Scientist: The target is a bacterial PRC-barrel domain-containing protein.

Target sequence: MGEHQRDSEWNVAEWHGKMLVDRNGEKIGKLQDVYVDVENDEPQFGTVKEGFIGRHLTFVPLGGISVGPDDLQVAVSKEQVKDAPNIEQHGDELSQADESVLYHHYELNYTPPNTESGRRLARR

Starting binder sequence: PPPPSRAELERRARMLERRMRELIEAVAEAAARGGEEGEARSRELYREYRIPNRMFRRTMRALQ

Predicted structure:
């Protein structure tokens, strides 16, 4: 145990700019931002900027992430990430519609938000 | 037939973005209704969303 992953293991500032690689080690892109669950402040998704679609962001789930010296390895495949929904950045939150589509794409359970904002995710 | 012009690709991209937005909103509406029917409907709508999304990505690559 005794303990689960401690908060110090999720030092998001140290993750900034590291290369995300897929479950097989293939490069996905450099980490731009981290979106956390607003209820527990745990990282849920990282974003990468697609080259020729500059204002659109690709979201990559961080569940099961393995932190290496030069990269961050995620549990999803590069193919799944390449097929992800196009999401435009509009401030620090996603629309509820964009959150729903994102969770559907990665086959994650989307619990309706029980927050005043009506959002599950926020950029930190 | 001749390859599409840049203007035609741009028009196609705008049409696809509009369709994608409509489907994203429909997915969210179905999910908000909840229950087995709401979840099944949202998954069906997301499957429909993937078609214009892939076409949009192909169109944007062609504009590059």
């Amino acid at each position: 145990m005794g303990e689960h992953q401690r908060d110090s293991e999720w030092n998001v500032a140290e993750w900034h700019g590291k290369m995300l690689v897929d479950r097989n080690g293939e490069k996905i892109g450099k980490l731009q931002d981290v979106y956390v669950d607003v209820e527990n402040d745990e990282p849920q998704f990282g974003t990468v900027k697609e080259g020729f679609i500059g204002r659109h962001l690709t979201f990559v789930p961080l569940g099961g992430i393995s932190v290496g010296p030069d990269d961050l390895q995620v549990a999803v495949s590069k193919e799944q990430v390449k097929d992800a929904p196009n999401i435009e950045q509009h401030g620090d939150e996603l629309s509820q519609a964009d959150e729903s589509v994102l969770y559907h794409h990665y086959e994650l359970n989307y619990t309706p938000p029980n927050t005043e904002s009506g959002r599950r995710l926020a950029r930190r | 037939p001749p390859p599409p012009s840049r203007a035609e690709l741009e028009r196609r991209a705008r049409m696809l973005e509009r369709r994608m937005r409509e489907l994203i909103e429909a997915v969210a509406e179905a999910a908000a209704r909840g229950g087995e029917e709401g979840e099944a409907r949202s998954r069906e709508l997301y499957r429909e969303y993937r078609i214009p999304n892939r076409m949009f990505r192909r169109t944007m690559r062609a504009l590059q």

All structures and outcomes here come from computed predictions, not measurements.

The first candidate combines A31V in the binder's first helix with S42A, R50K and R57A in its second. How does it fare?

Colleague: It outperforms the start in silico and becomes the baseline. Binder K50 forms a salt bridge with target D83, which the arginine only grazes. A42 gives up a hydrogen bond to target H104, and A57 loses those to the backbone of target K82 and A84, while V31 finds no stable partner. The salt bridge may help, but no swap can be credited separately.

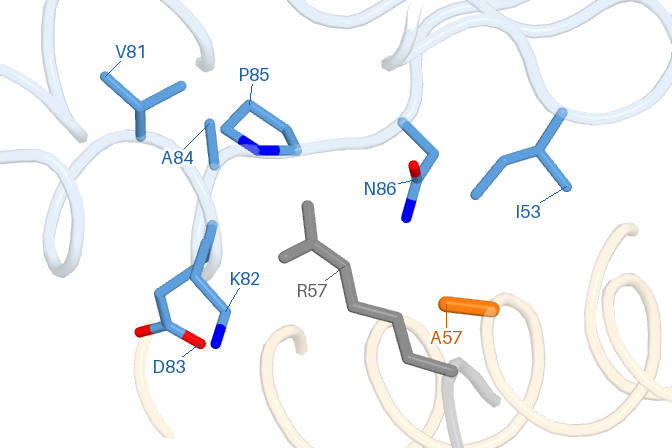
Binder swap R57A near target K82, D83 and A84, with the old side chain gray, the new one orange and target residues blue. Here and below, any dashes link polar atoms that lie close in one sampled model; the description keeps to bonds found in a majority of the models.

Scientist: What about Y46W, in the second helix?

Colleague: Predicted binding is weaker, so Y46 stays. Tyrosine lies against target V101, H104 and H105 and hydrogen-bonds to H105. Tryptophan keeps only the H105 packing, and binder K50 loses its salt bridge. The larger ring probably fits this surface poorly.

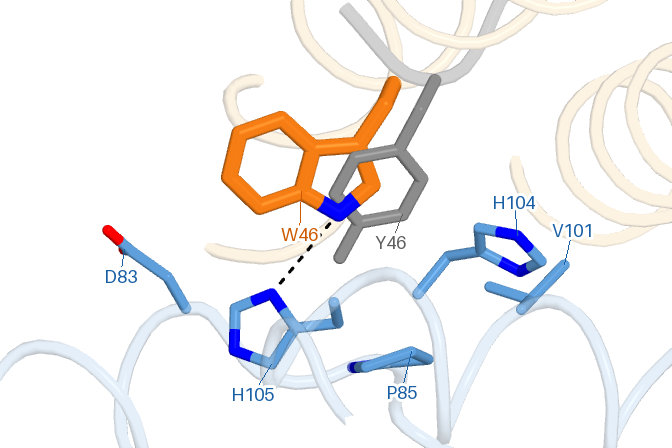
Binder swap Y46W beside target V101, H104 and H105.

Scientist: And N53Q, further along that helix?

Colleague: Predicted affinity increases, and Q53 joins the baseline. Glutamine keeps hydrogen bonds to target N86 and the A84 backbone, though it lets go of P85 and the N86 backbone. Binder Y49 and K50 gain hydrogen bonds to the backbone of target N86 and D83, respectively. The longer side chain may let its neighbors settle more favorably.

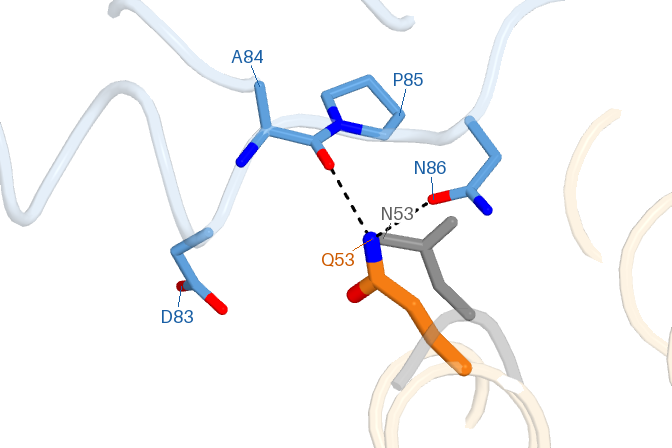
Binder swap N53Q beside target A84, P85 and N86.

Scientist: What does R21Y do in the first helix?

Colleague: It scores far below the baseline and is dropped. R21 forms a salt bridge with target D98, which neutral tyrosine cannot replace. The candidate has no reliably modelled placement, so blaming either lost charge or ring shape is an inference.

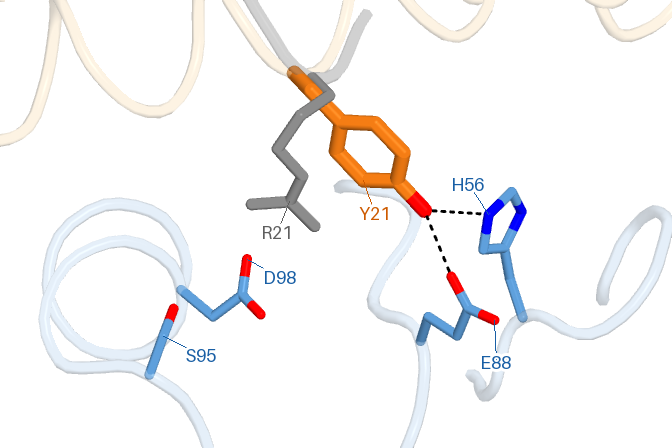
Binder swap R21Y near target E88, S95 and D98.

Scientist: Suppose I24A, V27L and V31A in the first helix come with K50R?

Colleague: That candidate underperforms in silico, leaving the baseline unchanged. A24 keeps target A97 but loses V101, and L27 shifts from target V101 to S100 and H104. Binder position 31 remains marginal. R50 retains the salt bridge to target D83 but not the backbone hydrogen bond. Any of these could contribute.

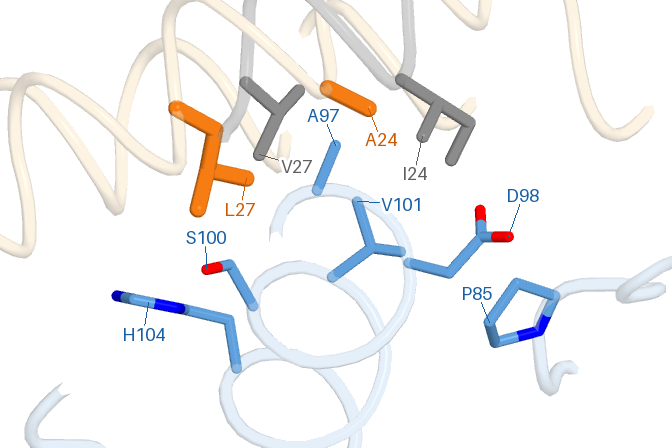
Binder swaps I24A and V27L near target A97, S100, V101 and H104.

Scientist: How does A28L, also in the first helix, compare?

Colleague: Predicted binding is much weaker, so alanine stays. A28 rests against target A97, whereas the leucine candidate cannot be placed with confidence. The binder and target helices probably approach too closely here for a bulky side chain.

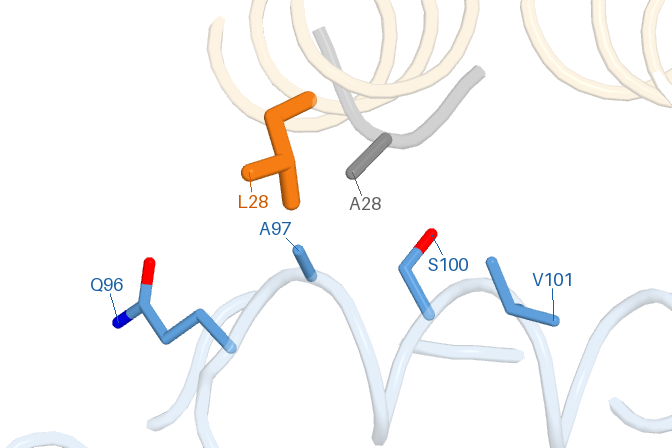
Binder swap A28L beside target Q96, A97 and S100.

Scientist: What about I24L with M60F, one in each helix?

Colleague: The pair is predicted to diminish binding sharply and is not kept. L24 touches target A97 and V101 just as isoleucine does, but F60 finds no lasting contact where methionine meets target I53. Binder R21 also loses its salt bridge, and binder Q53 its hydrogen bond to target N86. The swaps' effects cannot be separated.

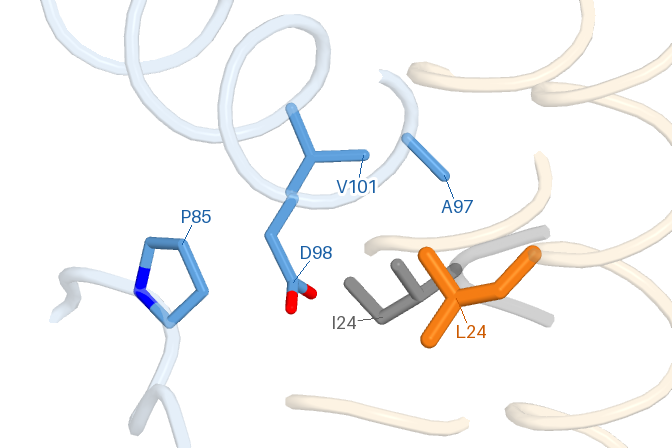
Binder swap I24L beside target A97 and V101.

Scientist: How do R43Q and K50L fare together in the second helix?

Colleague: Predicted affinity decreases steeply, and neither is adopted. R43 only brushes target H104, but K50 holds target D83 through packing, a salt bridge and a backbone hydrogen bond. Leucine's side chain can supply neither polar interaction, making it the likelier cause. That remains uncertain, since both swaps come together and the candidate has no dependable modelled position.

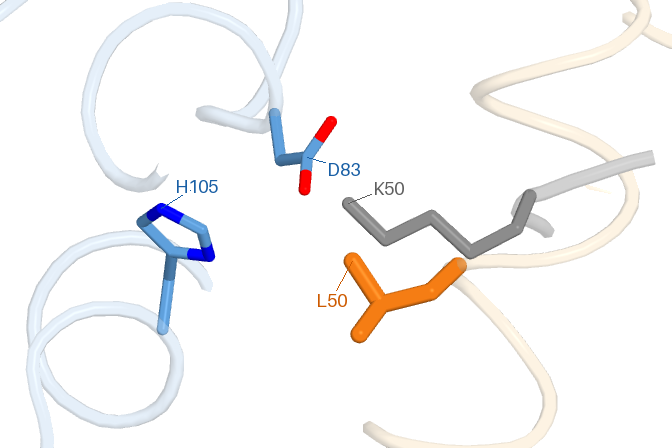
Binder swap K50L near target D83 and H105.

Scientist: And I24A on its own?

Colleague: It scores above the baseline and is carried forward. Alanine keeps target A97 and releases V101, which binder Y49 now contacts. Binder V27 reaches target S100, and binder E39 hydrogen-bonds to target H104, although the R21 salt bridge to target D98 disappears. A smaller side chain may let the helices seat better, a benefit hidden in the earlier combination.

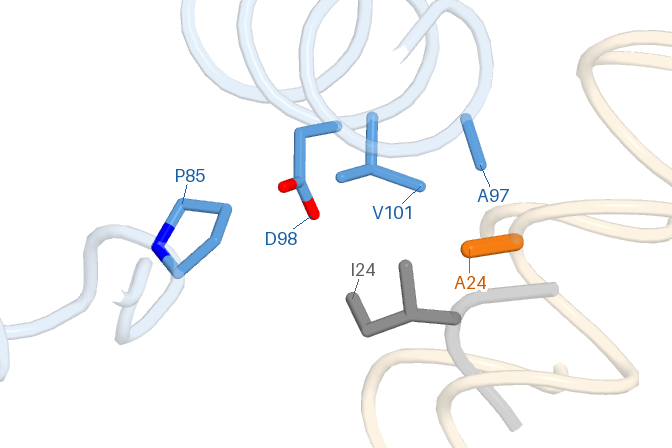
Binder swap I24A near target A97, D98 and V101.

Scientist: With A24 in place, what do V31A and K50R do?

Colleague: They underperform in silico by a wide margin, so V31 and K50 remain. In this baseline, V31 nestles against target loop residues Y110 and P112, whereas alanine only skims target H104 and Y110. Arginine preserves the salt bridge to target D83 but loses lysine's hydrogen bonds to the D83 backbone and target H105. Both sites give something up, so either could be responsible.

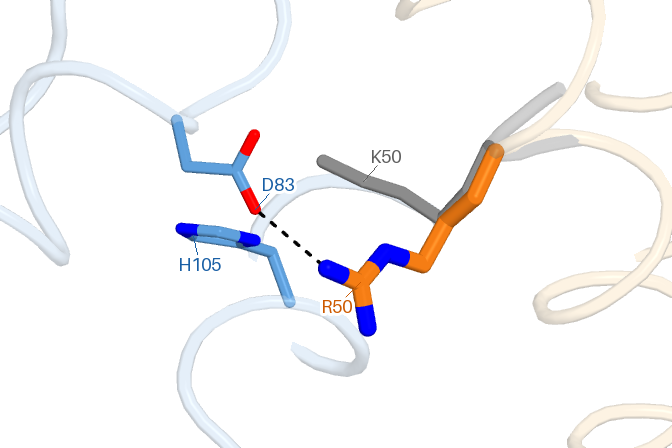
Binder swap K50R beside target D83 and H105.

Scientist: What if Y46S is paired with Q64W, in the loop at the binder's end?

Colleague: Predicted binding is far weaker, and the baseline stands. Serine still touches target H104 but loses the tyrosine's contacts with V101 and H105. W64 lies against target F52, replacing glutamine's hydrogen bond to that residue's backbone. Removing the ring at binder position 46 plausibly leaves a gap against the target helix, though the tryptophan may contribute too.

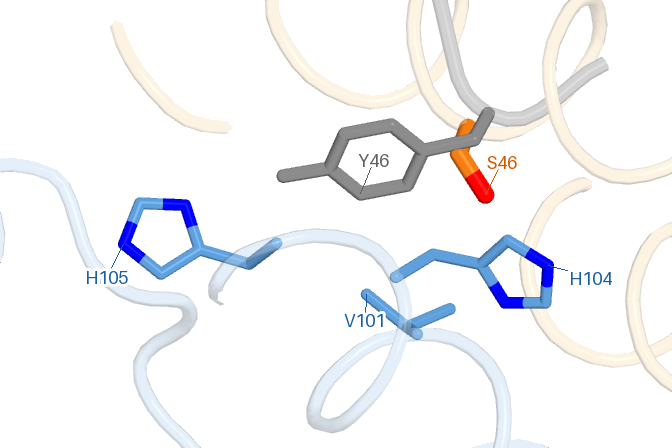
Binder swap Y46S beside target V101, H104 and H105.

Scientist: Back in the first helix, how does E17H compare?

Colleague: It scores about level with the baseline, which keeps E17. The glutamate sits near target E88, another negative charge. Histidine removes that pairing and makes only glancing contact with target H56, while binder R21 regains its salt bridge to target D98. Both changes look favorable, so the contacts do not explain the flat result.

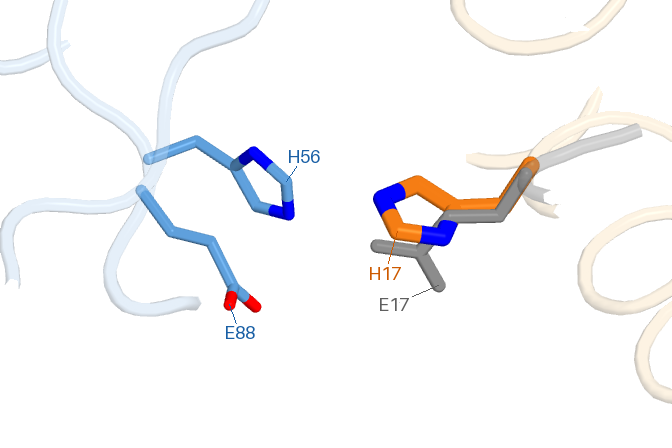
Binder swap E17H near target H56 and E88.

Scientist: What happens with V31L?

Colleague: Predicted affinity decreases greatly, so valine is retained. Leucine loses the snug contact with target Y110 and P112, merely grazing S100 and Y110. Binder V27 also parts from target S100, and binder E39 loses its hydrogen bond to target H104. Both side chains are hydrophobic, which suggests that shape matters here: the longer one may push this end of the binder out of place.

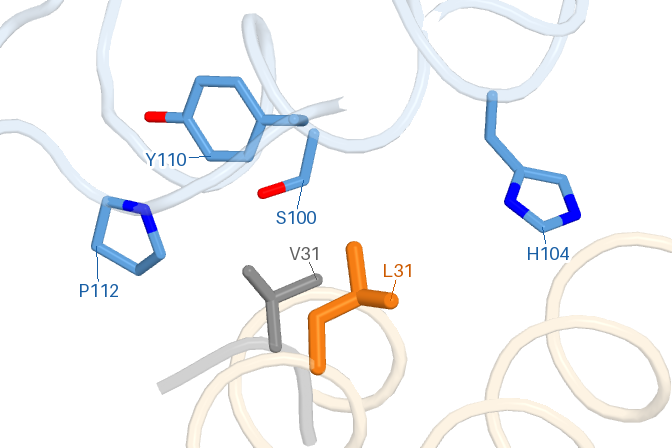
Binder swap V31L near target S100, Y110 and P112.

Scientist: And Y46F together with Q64M?

Colleague: This pair is predicted to boost binding, and both enter the baseline. Phenylalanine covers target V101, H104 and H105 as tyrosine does, without the hydrogen bond to H105, so the hydroxyl appears dispensable. M64 trades a hydrogen bond to the target F52 backbone for packing against G51 and F52, where a flexible nonpolar side chain may suit the aromatic ring. Which swap supplies the gain is unresolved.

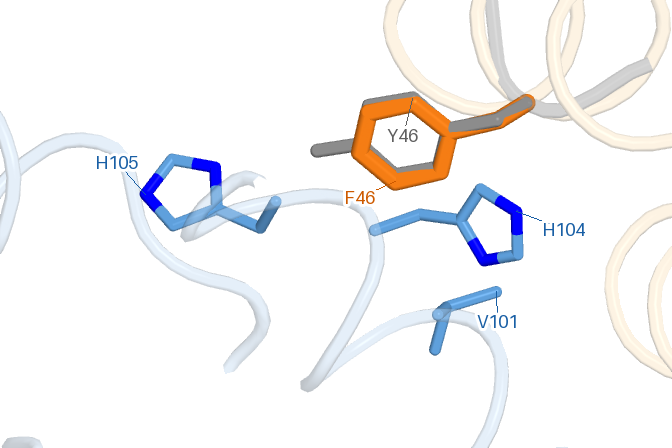
Binder swap Y46F beside target V101, H104 and H105.

Scientist: How does K50R fare by itself?

Colleague: It scores far below the baseline, and lysine stays. Arginine still hydrogen-bonds to target H105 and the D83 backbone, but loses the salt bridge to D83. Binder R54 loses its own bridge to that aspartate, and binder Q53 comes away from target P85. The charge is unchanged, so arginine's longer, broader side chain probably fits this polar cluster less well. It may also have burdened the earlier combinations, although the salt bridge survives in those.

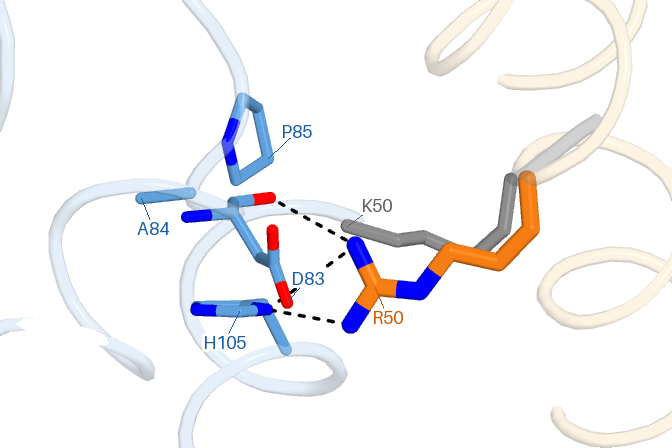
Binder swap K50R near target D83, P85 and H105.

Scientist: What about K50S, M60E and R61Y in the second helix, with M64F at the end?

Colleague: The candidate heavily underperforms in silico and is set aside. Serine has no lasting target contact, apparently being too short to reach target D83 or H105. Binder M60 and R61 both lean on target F52; E60 instead forms a salt bridge with target R55, and Y61 finds no regular partner. F64 keeps target F52 and exchanges G51 for I53. The new contacts seem not to offset the losses, but no single swap can be blamed.

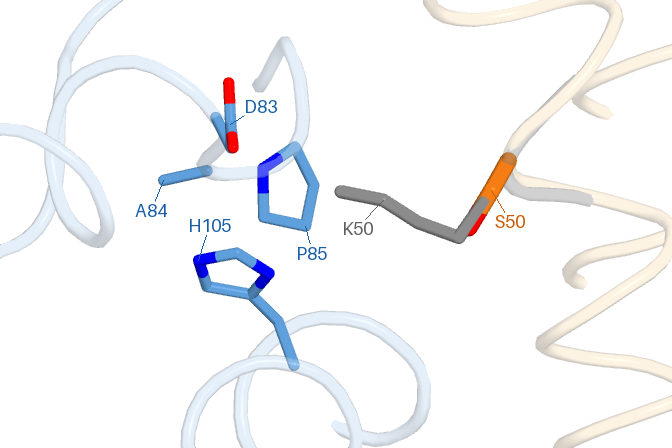
Binder swap K50S near target D83 and H105.

Scientist: Which candidate ranks highest overall?

Colleague: The one carrying I24A, A31V, S42A, Y46F, R50K, N53Q, R57A and Q64M. It scores far above the start, and its interface is predicted with confidence.

Final binder sequence: PPPPSRAELERRARMLERRMRELAEAVAEAVARGGEEGEARARELFREYKIPQRMFARTMRALM

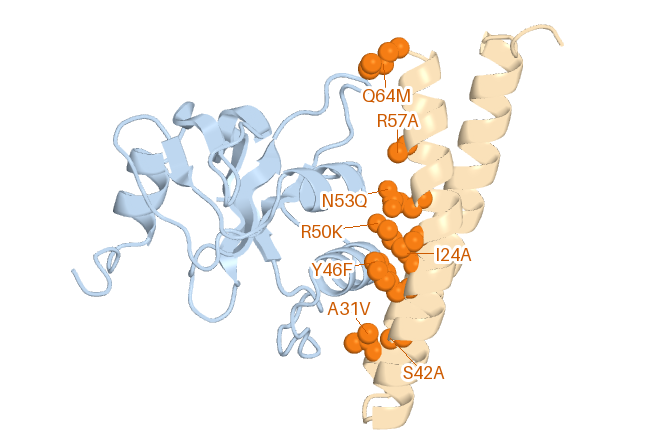
The whole final complex, with the target pale blue, the binder pale orange and side chains that differ from the start as orange spheres.

Scientist: So what does this target want from a binder?

Colleague: Along the binder's first helix, the predictions favor compact nonpolar side chains: alanines at 24 and 28 against target A97 and Q96, valine at 27 against target S100 and V101, and valine at 31 beside target Y110.

On the second helix, they favor a single aromatic ring at 46 across target V101, H104 and H105, lysine at 50 linking target D83 and H105, and glutamine at 53 by the target loop around P85. Binder E39, Y49, R54 and F56 add contacts, though none is varied here. At the binder's end, M60, R61 and M64 gather around target F52, with preferences that are less certain because they change only in combinations.

The predictions disfavor leucine at binder positions 28 and 31, tyrosine at 21, tryptophan at 46 and arginine at 50. Combinations that remove the ring at 46 or the charge at 50 also fare poorly. Even a swap that preserves charge or hydrophobicity can greatly weaken predicted binding, so size and shape deserve equal attention.